# Editing a minibinder against NADPH-dependent FMN reductase

The target is an NADPH-dependent FMN reductase from the Terrabacteria group.

Target sequence: MSKMQGNRECIFHDIANDLAEKAKNCDGFVFGSPVYYAHPSARLLAVMDRAFYSGSKNFAFKPAAAVLSARRAGTTASFDVINKHFTISSMPVVASTYWNHVYGRKAEDVQQDKEGLMTMYNIGKNMAWMIKCFALGKENGILHPDNEKILTDFIR

Starting binder: MSDDDLSVLIVRFSSGGDDEILIALLRAVYIALPNSGIYNVDVLVDSEGISPEEITRRIKSLN

The two are predicted to dock like this:
């Protein structure tokens, strides 16, 4: 088989691997998802599960935020689902001035949601501040800890 | 120390089409980053229909 057999490589190509690889050289992350049936995109969750499982060290101690769009309800539940990936991976969650969601059915609705747009802008501001603080700490010898992981085995 | 190396990755997943609402939200986040001194912002897009390059351009639009 030649190395030009791109169909096989495209079939096995996994955006989760791209995410984990890009994460090596990134300092912060924003994950955007629509809300369907009170849950974030199943595609996003599957990609995050794989990327964080195989490459968790590439994400640890780096600020992260979720950004959600919805027509009705379910953004807070979806926000919690995405944030659990951050907290299990030692990623500081970027706070804002409200929860990271905006309601609307079309772009015009979003432009009328001044609070939602400001909340999104403040995510970016707060993330930049956290990244700069961590970089300054690192430059001055304040490094993140090496946290011990102990797995309990109940075989007797 | 140079802040030019500090970076953020924006990850946007498709809803099966063009989601102008999510793009507008991510653009608002994006705009704040260079205004706050983070100039290296990359976008990873997984979408159908509209190319990842076009979605990235729309998120990174400052107008």
């Amino acid at each position: 088989m030649s190395k030009m057999q791109g169909n096989r490589e495209c079939i096995f190509h996994d955006i989760a691997n791209d995410l984990a690889e890009k994460a090596k050289n990134c300092d912060g992350f924003v994950f955007g998802s629509p809300v369907y049936y009170a849950h974030p995109s199943a595609r996003l969750l599957a990609v995050m599960d794989r990327a964080f499982y195989s490459g968790s060290k590439n994400f640890a101690f780096k600020p992260a935020a979720a950004v959600l769009s919805a027509r009705r309800a379910g953004t807070t539940a979806s926000f919690d689902v995405i944030n659990k990936h951050f907290t299990i991976s030692s990623m500081p969650v970027v706070a804002s001035t409200y929860w990271n969601h905006v309601y609307g059915r079309k772009a015009e609705d979003v432009q009328q949601d001044k609070e939602g747009l400001m909340t999104m802008y403040n995510i970016g501001k707060n993330m930049a501040w956290m990244i700069k603080c961590f970089a300054l700490g690192k430059e001055n010898g304040i490094l993140h800890p090496d946290n011990e992981k102990i797995l309990t085995d109940f075989i007797r | 120390m140079s802040d030019d190396d500090l970076s953020v990755l924006i990850v946007r997943f498709s809803s099966g089409g063009d989601d102008e609402i999510l793009i507008a939200l991510l653009r608002a986040v994006y705009i704040a980053l260079p205004n706050s001194g983070i100039y290296n912002v990359d976008v990873l897009v997984d979408s159908e229909g509209i190319s990842p390059e076009e979605i990235t351009r729309r998120i990174k639009s400052l107008n």

All structures and binding effects here are computed predictions, not laboratory measurements.

## The binder's helix and first strand

The first variant changes isoleucine 21 to valine, alanine 24 to valine and alanine 28 to lysine in the binder's helix. Predicted binding is far weaker, so the starting binder remains the working design. Originally, Ile21 lies against the target's Gly104–Lys106 loop and Ala28 against target Met120. The variant cannot be placed reliably, leaving no new contacts to explain the drop.

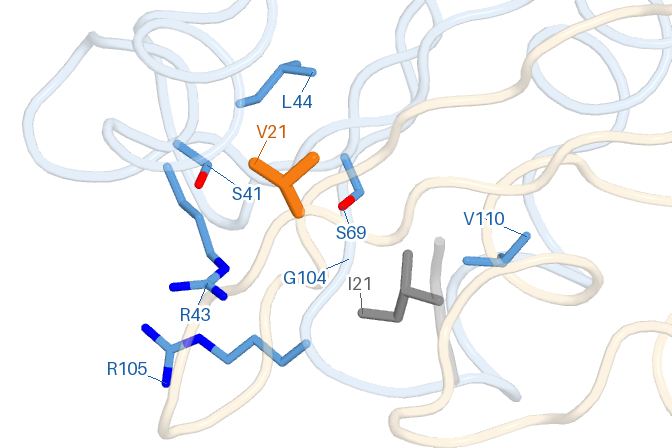
Isoleucine 21 to valine, overlaid on the earlier pose, with the old side chain gray, the new one orange and target residues including Arg105 and Val110 blue. These views use one predicted model apiece and draw its polar contacts as dashes; some don't hold up in repeat predictions, and the text doesn't count them.

With leucine 22 to methionine, alanine 32 to glycine and serine 36 to lysine, the modelled interaction gets much weaker. Met22 reaches target Pro34, but Gly32 trades packing against target Tyr121 and Gly124 for a backbone hydrogen bond. Lys36 loses the bond to target Lys132, possibly through repulsion between like charges.

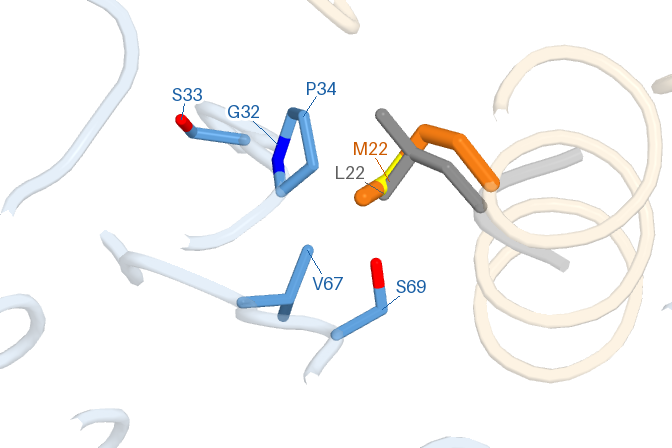
Leucine 22 to methionine beside target Gly32, Ser33 and Pro34.

Changing phenylalanine 13 to tryptophan, asparagine 35 to aspartate and serine 36 to tyrosine reduces predicted binding. Trp13, on the first strand, and Asp35 keep their predecessors' partners, while Tyr36 adds packing against target Tyr121 and Lys125. Binder Ser15 loses its hydrogen bond to target Tyr36, but otherwise the contacts explain little.

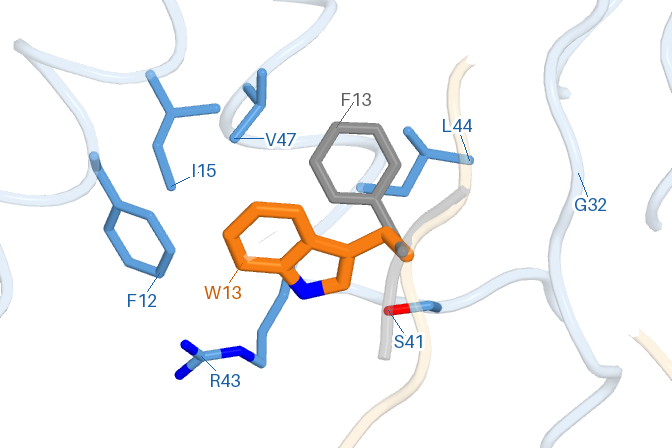
Phenylalanine 13 to tryptophan among target Ile15, Arg43, Leu44 and Val47.

A variant with isoleucine 10 to valine, serine 15 to methionine and leucine 33 to valine comes out behind in the prediction. Both valines preserve the earlier contacts. The clearest loss is in the binder loop, where Ser15 hydrogen bonds to target Tyr36 and methionine, lacking a hydroxyl, does not.

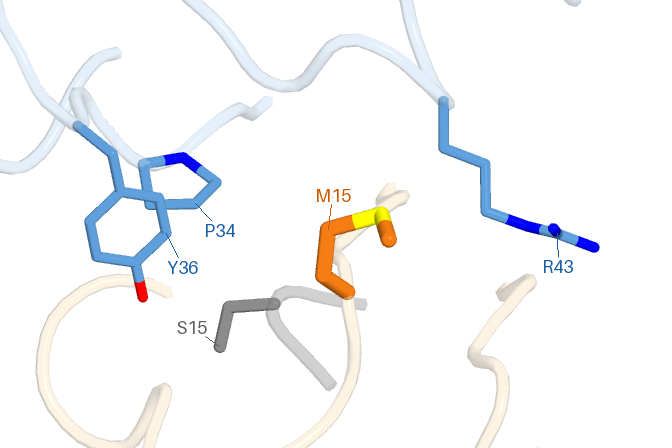
Serine 15 to methionine near target Pro34, Tyr36 and Arg43.

Next come glutamate 20 to methionine, alanine 24 to leucine and leucine 26 to valine, and predicted binding is weaker. Position 20 stays peripheral, and Leu24 gains packing against target Ala107, Val110 and Gln111. However, Leu26 rests on target Gly32 and Val67, whereas the shorter valine only grazes Val67, which may outweigh that gain.

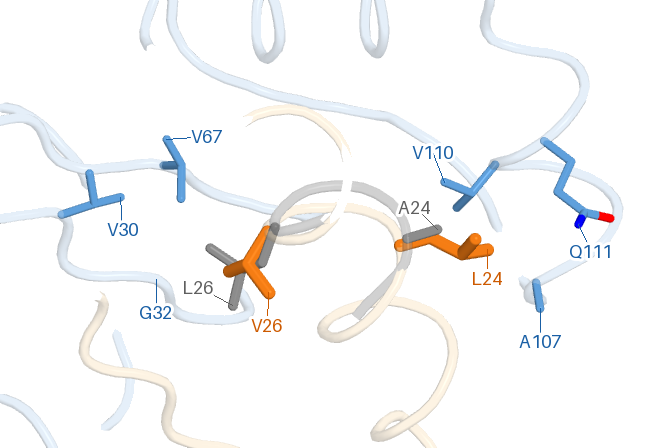
Alanine 24 to leucine and leucine 26 to valine, with target Val67, Val110 and Gln111.

## The second strand and the helix face

Isoleucine 10 to lysine, aspartate 42 to glutamate and aspartate 46 to leucine together leave predicted binding greatly reduced. The second strand loses its salt bridges, from Asp42 to target Lys22 and from Asp46 to target Arg43. Leu46 gains target Leu44 and Val47 while binder Phe13 loses them, suggesting competition for one hydrophobic patch. Lys10 hardly engages the target.

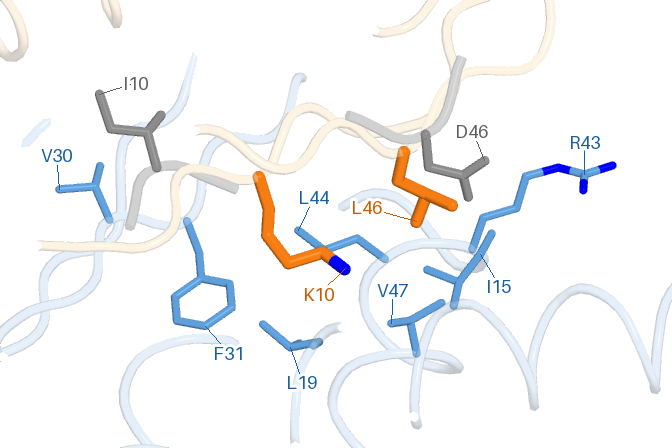
Aspartate 46 to leucine and isoleucine 10 to lysine, with target Val30, Arg43, Leu44 and Val47.

Combining leucine 22 to methionine, alanine 28 to proline and leucine 33 to phenylalanine puts the variant far behind in the prediction. No trustworthy placement emerges. Proline lacks the backbone hydrogen a helix needs, and phenylalanine may crowd target Gly124, where Leu33 sits, but both explanations are conjecture.

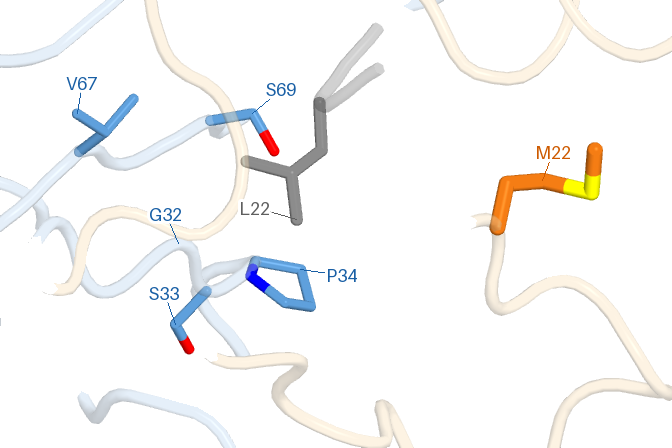
Leucine 22 to methionine, overlaid on the earlier pose near target Gly32, Ser33 and Pro34.

## The N-terminal loop and the strands

When the edits are aspartate 3 to phenylalanine, arginine 12 to leucine and isoleucine 21 to valine, predicted binding is stronger. This becomes the working design. Asp3 only skims target Lys132, whereas Phe3 settles against Lys132 and Ala135, plausibly covering their nonpolar carbons. Leu12 stays marginal and Val21 keeps isoleucine's partners. The new ring is an attractive explanation, although no variant isolates it.

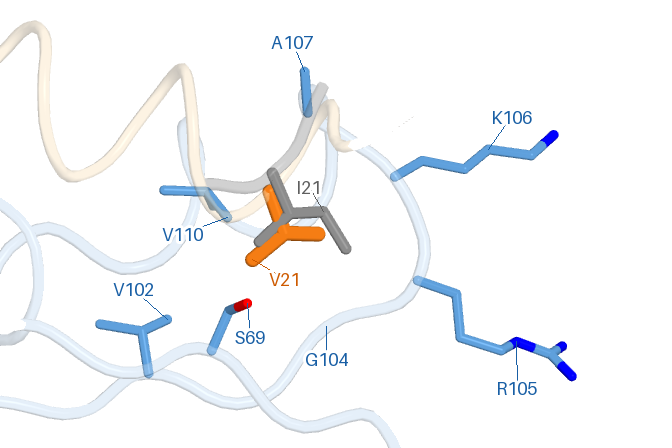
Isoleucine 21 to valine against target Ser69, Arg105, Lys106 and Val110.

On that background, leucine 6 to phenylalanine, leucine 26 to phenylalanine and leucine 33 to histidine make the modelled interaction weaker. Phe26 adds target Val30, but Phe6 loses target Lys132 and nearby Phe3 loses target Ala135. The more polar His33 also leaves target Gly124. The leucines at 6 and 33 may simply fit this target helix better.

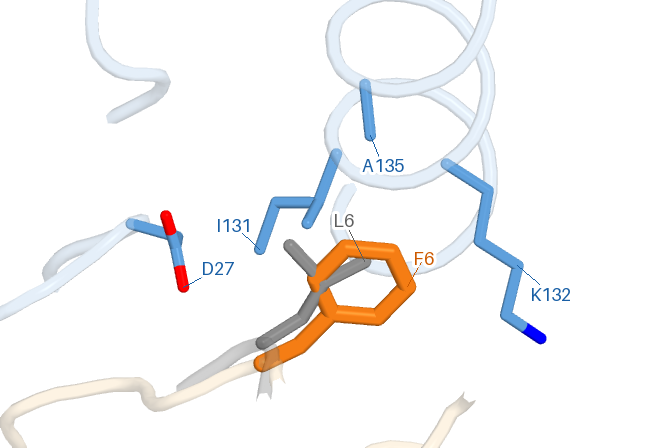
Leucine 6 to phenylalanine beside target Asp27, Ile131, Lys132 and Ala135.

The variant carrying isoleucine 10 to valine, isoleucine 31 to tyrosine and aspartate 46 to tyrosine comes out behind in the prediction. Val10 gains packing against target Val30, and Tyr31 remains peripheral. Tyr46 hydrogen bonds to target Asp18 and the Ile15 backbone but forfeits the salt bridge to target Arg43. As with leucine here, losing the charge may matter.

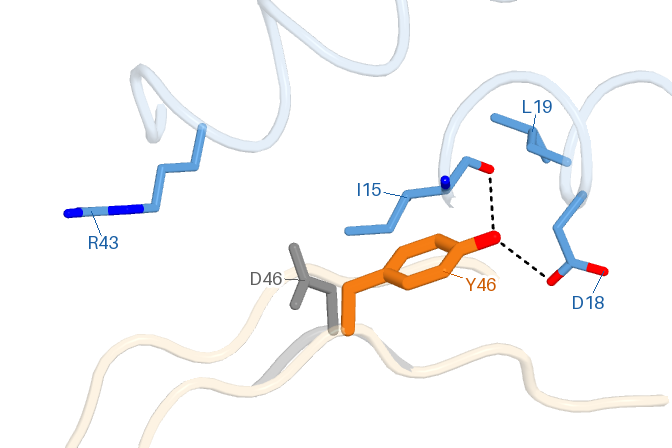
Aspartate 46 to tyrosine with target Ile15, Asp18, Leu19 and Arg43.

With leucine 9 to lysine, leucine 22 to methionine and isoleucine 50 to leucine, predicted binding is improved, and all three edits join the working design. Lys9 loses target Lys22 but keeps the backbone pairing with target Gly28 and Val30. Met22 exchanges target Val67 and Ser69 for Pro34, and Leu50 makes no lasting contact.

Elsewhere, binder Asp18 engages target Pro34 and Tyr36, and Ser14 gains a backbone hydrogen bond to target Arg43. That adjustment may help, but Met22 also appears in two variants that fall far behind, so it cannot be credited alone.

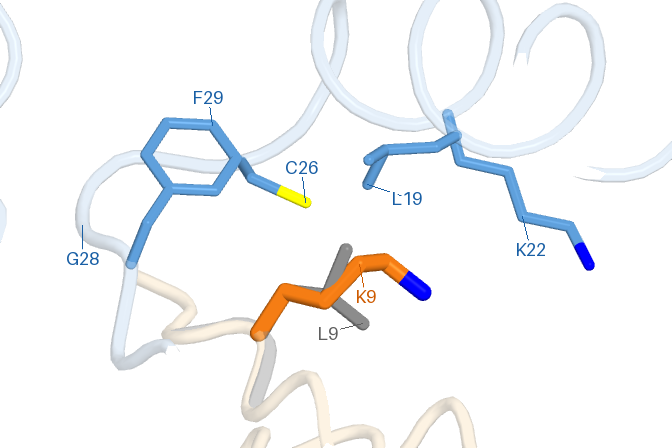
Leucine 9 to lysine near target Lys22, Cys26 and Phe29.

## The helix ends and the paired strand

Aspartate 18 to tyrosine, alanine 28 to lysine and serine 36 to glutamate leave predicted binding essentially unchanged and are not carried forward. Tyr18 still lies against target Pro34 and Tyr36 but drops the hydrogen bond. New packing, of Lys28 against target Leu117 and Glu36 against target Lys125 and Ala128, may compensate.

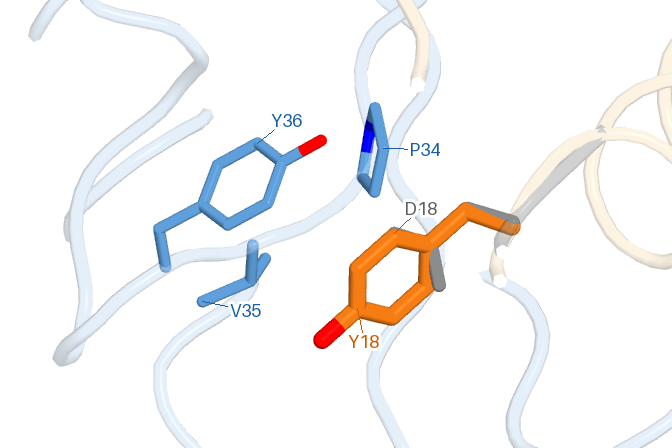
Aspartate 18 to tyrosine beside target Pro34, Val35 and Tyr36.

A variant with aspartate 5 to tyrosine, valine 11 to isoleucine and alanine 32 to glycine comes out about level in the prediction, so the working design stays. Tyr5 remains at the fringe. Ile11 extends to target Leu19 with its backbone pairing intact, perhaps offsetting Gly32's looser contact with target Tyr121 and Gly124.

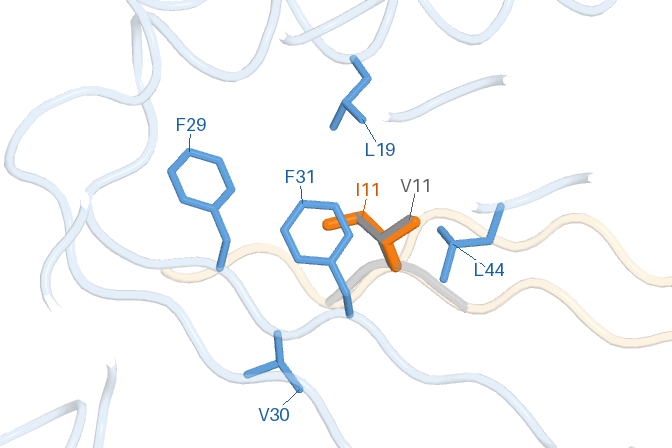
Valine 11 to isoleucine near target Leu19, Val30 and Phe31.

After leucine 12 to arginine, phenylalanine 13 to tryptophan and leucine 25 to methionine, the modelled interaction gets much weaker. Arg12 hardly meets the target, and Met25 retains leucine's partners. Trp13 loses target Val47 and the backbone bond to target Gly32, while Ser14 loses its bond to target Arg43. Both Trp13 variants fall behind, suggesting that the larger ring fits poorly.

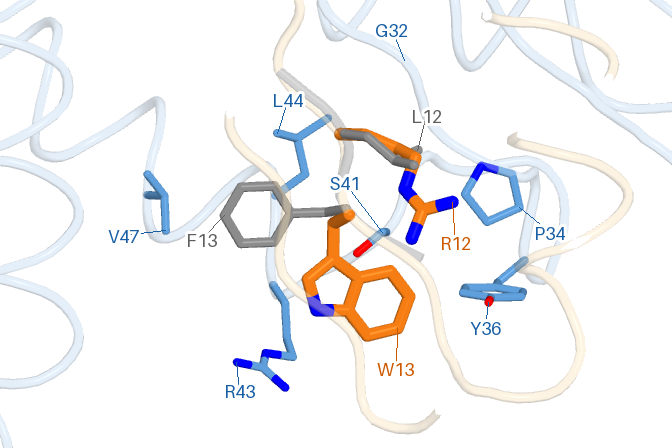
Phenylalanine 13 to tryptophan and leucine 12 to arginine, with target Gly32, Arg43, Leu44 and Val47.

Changing serine 7 to lysine, isoleucine 31 to glutamine and serine 36 to glutamate leaves predicted binding about the same, and none is kept. Lys7 loses serine's hydrogen bond to target Asn25 but preserves the strand pairing, and Gln31 still meets target Tyr121. Glu36 forms a salt bridge with target Lys132, without a net benefit in this combination.

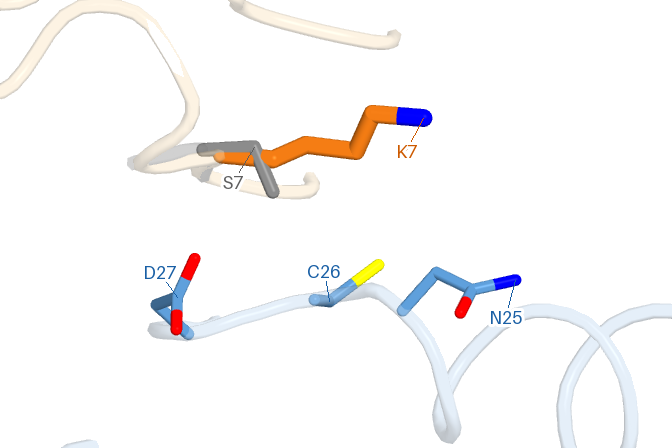
Serine 7 to lysine beside target Asn25, Cys26 and Asp27.

## The middle of the helix

For aspartate 18 to glutamate, alanine 24 to methionine and valine 29 to glycine, predicted binding is reduced. Met24 broadens its contact to target Ala107 and Gln111, but Glu18 misses the hydrogen bond to target Tyr36. Gly29 gives up valine's packing against target Val30 and Met120, probably leaving a gap and a more flexible helix.

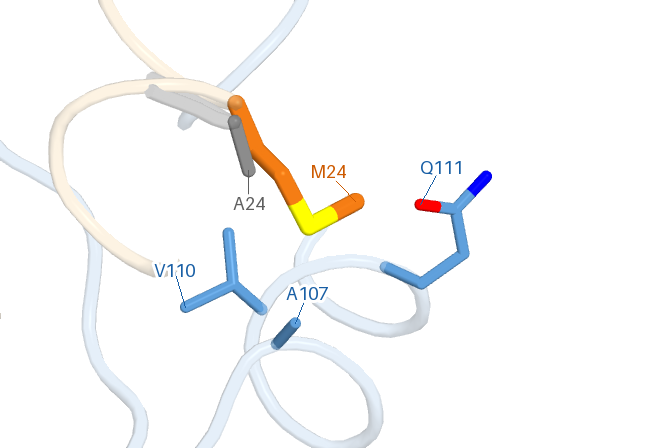
Alanine 24 to methionine against target Ala107, Val110 and Gln111.

Leucine 6 to glutamate, aspartate 18 to tyrosine and leucine 25 to tyrosine make predicted binding far weaker. Glu6 loses target Lys132 and Ala135 and puts a negative charge beside target Asp27. Tyr18 loses target Tyr36. Tyr25 leaves target Val67 and Ser69 and hydrogen bonds to target Tyr103 and Asp113, perhaps because it is too large for leucine's site.

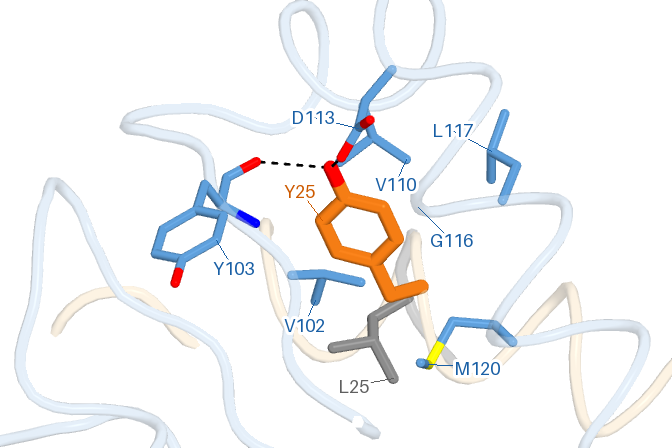
Leucine 25 to tyrosine among target Val102, Tyr103, Asp113 and Met120.

With serine 7 to lysine, valine 21 to isoleucine and leucine 25 to alanine, the modelled interaction is about as strong as before, and the working design stands. Lys7 again preserves the pairing, and Ile21 adds target Arg105. Ala25 no longer reaches target Val67 or Ser69, but binder Leu26 and Met22 pick them up, which may explain the tolerance.

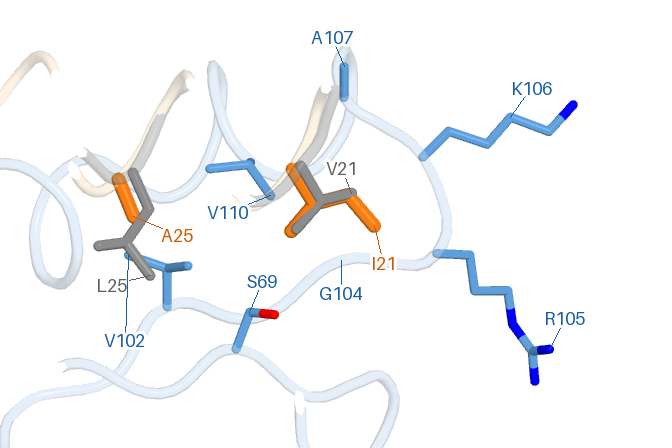
Valine 21 to isoleucine and leucine 25 to alanine, with target Ser69, Val102, Arg105 and Val110.

## The whole interface

The best design overall comes out ahead of the start in the prediction. It carries aspartate 3 to phenylalanine, arginine 12 to leucine and isoleucine 21 to valine, followed by leucine 9 to lysine, leucine 22 to methionine and isoleucine 50 to leucine.

Final binder: MSFDDLSVKIVLFSSGGDDEVMIALLRAVYIALPNSGIYNVDVLVDSEGLSPEEITRRIKSLN

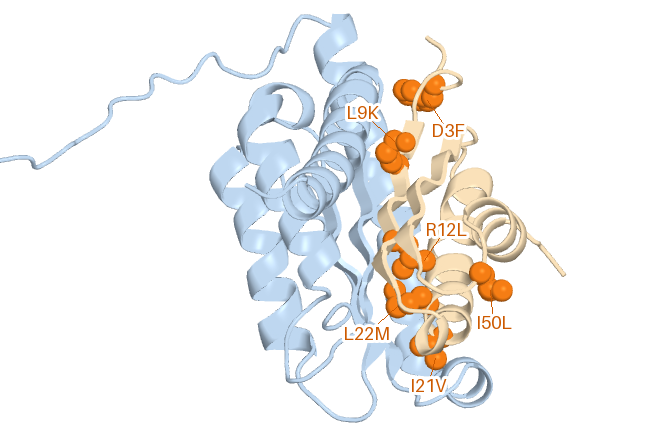
The final complex, with the target pale blue, the binder pale orange and side chains that differ from the start as orange spheres.

The predictions favor a binder whose first strand pairs, through the backbone of positions 7, 9, 11 and 13, with target Asp27 to Gly32. Side-chain preferences are inferences, since every variant combines edits. Positions 7, 9 and 11 accept some variation, while phenylalanine appears to suit position 13, against target Leu44 and Val47. In the N-terminal loop, nonpolar Phe3 and Leu6 cover the target helix around Lys132.

Along the binder's helix, the predictions favor moderately sized hydrophobic side chains at 21, 22, 25, 29 and 33, with alanine tolerated at 25 when its neighbors fill in. Aspartate suits position 18, where it hydrogen bonds to target Tyr36, and position 46, where it pairs with target Arg43.

The choices to avoid, on this evidence, are tryptophan at 13, glutamate at 6, tyrosine at 25, proline at 28, glycine at 29, lysine at 36 and removal of the negative charge at 46. Each belongs to a variant with weaker predicted binding, often despite new contacts.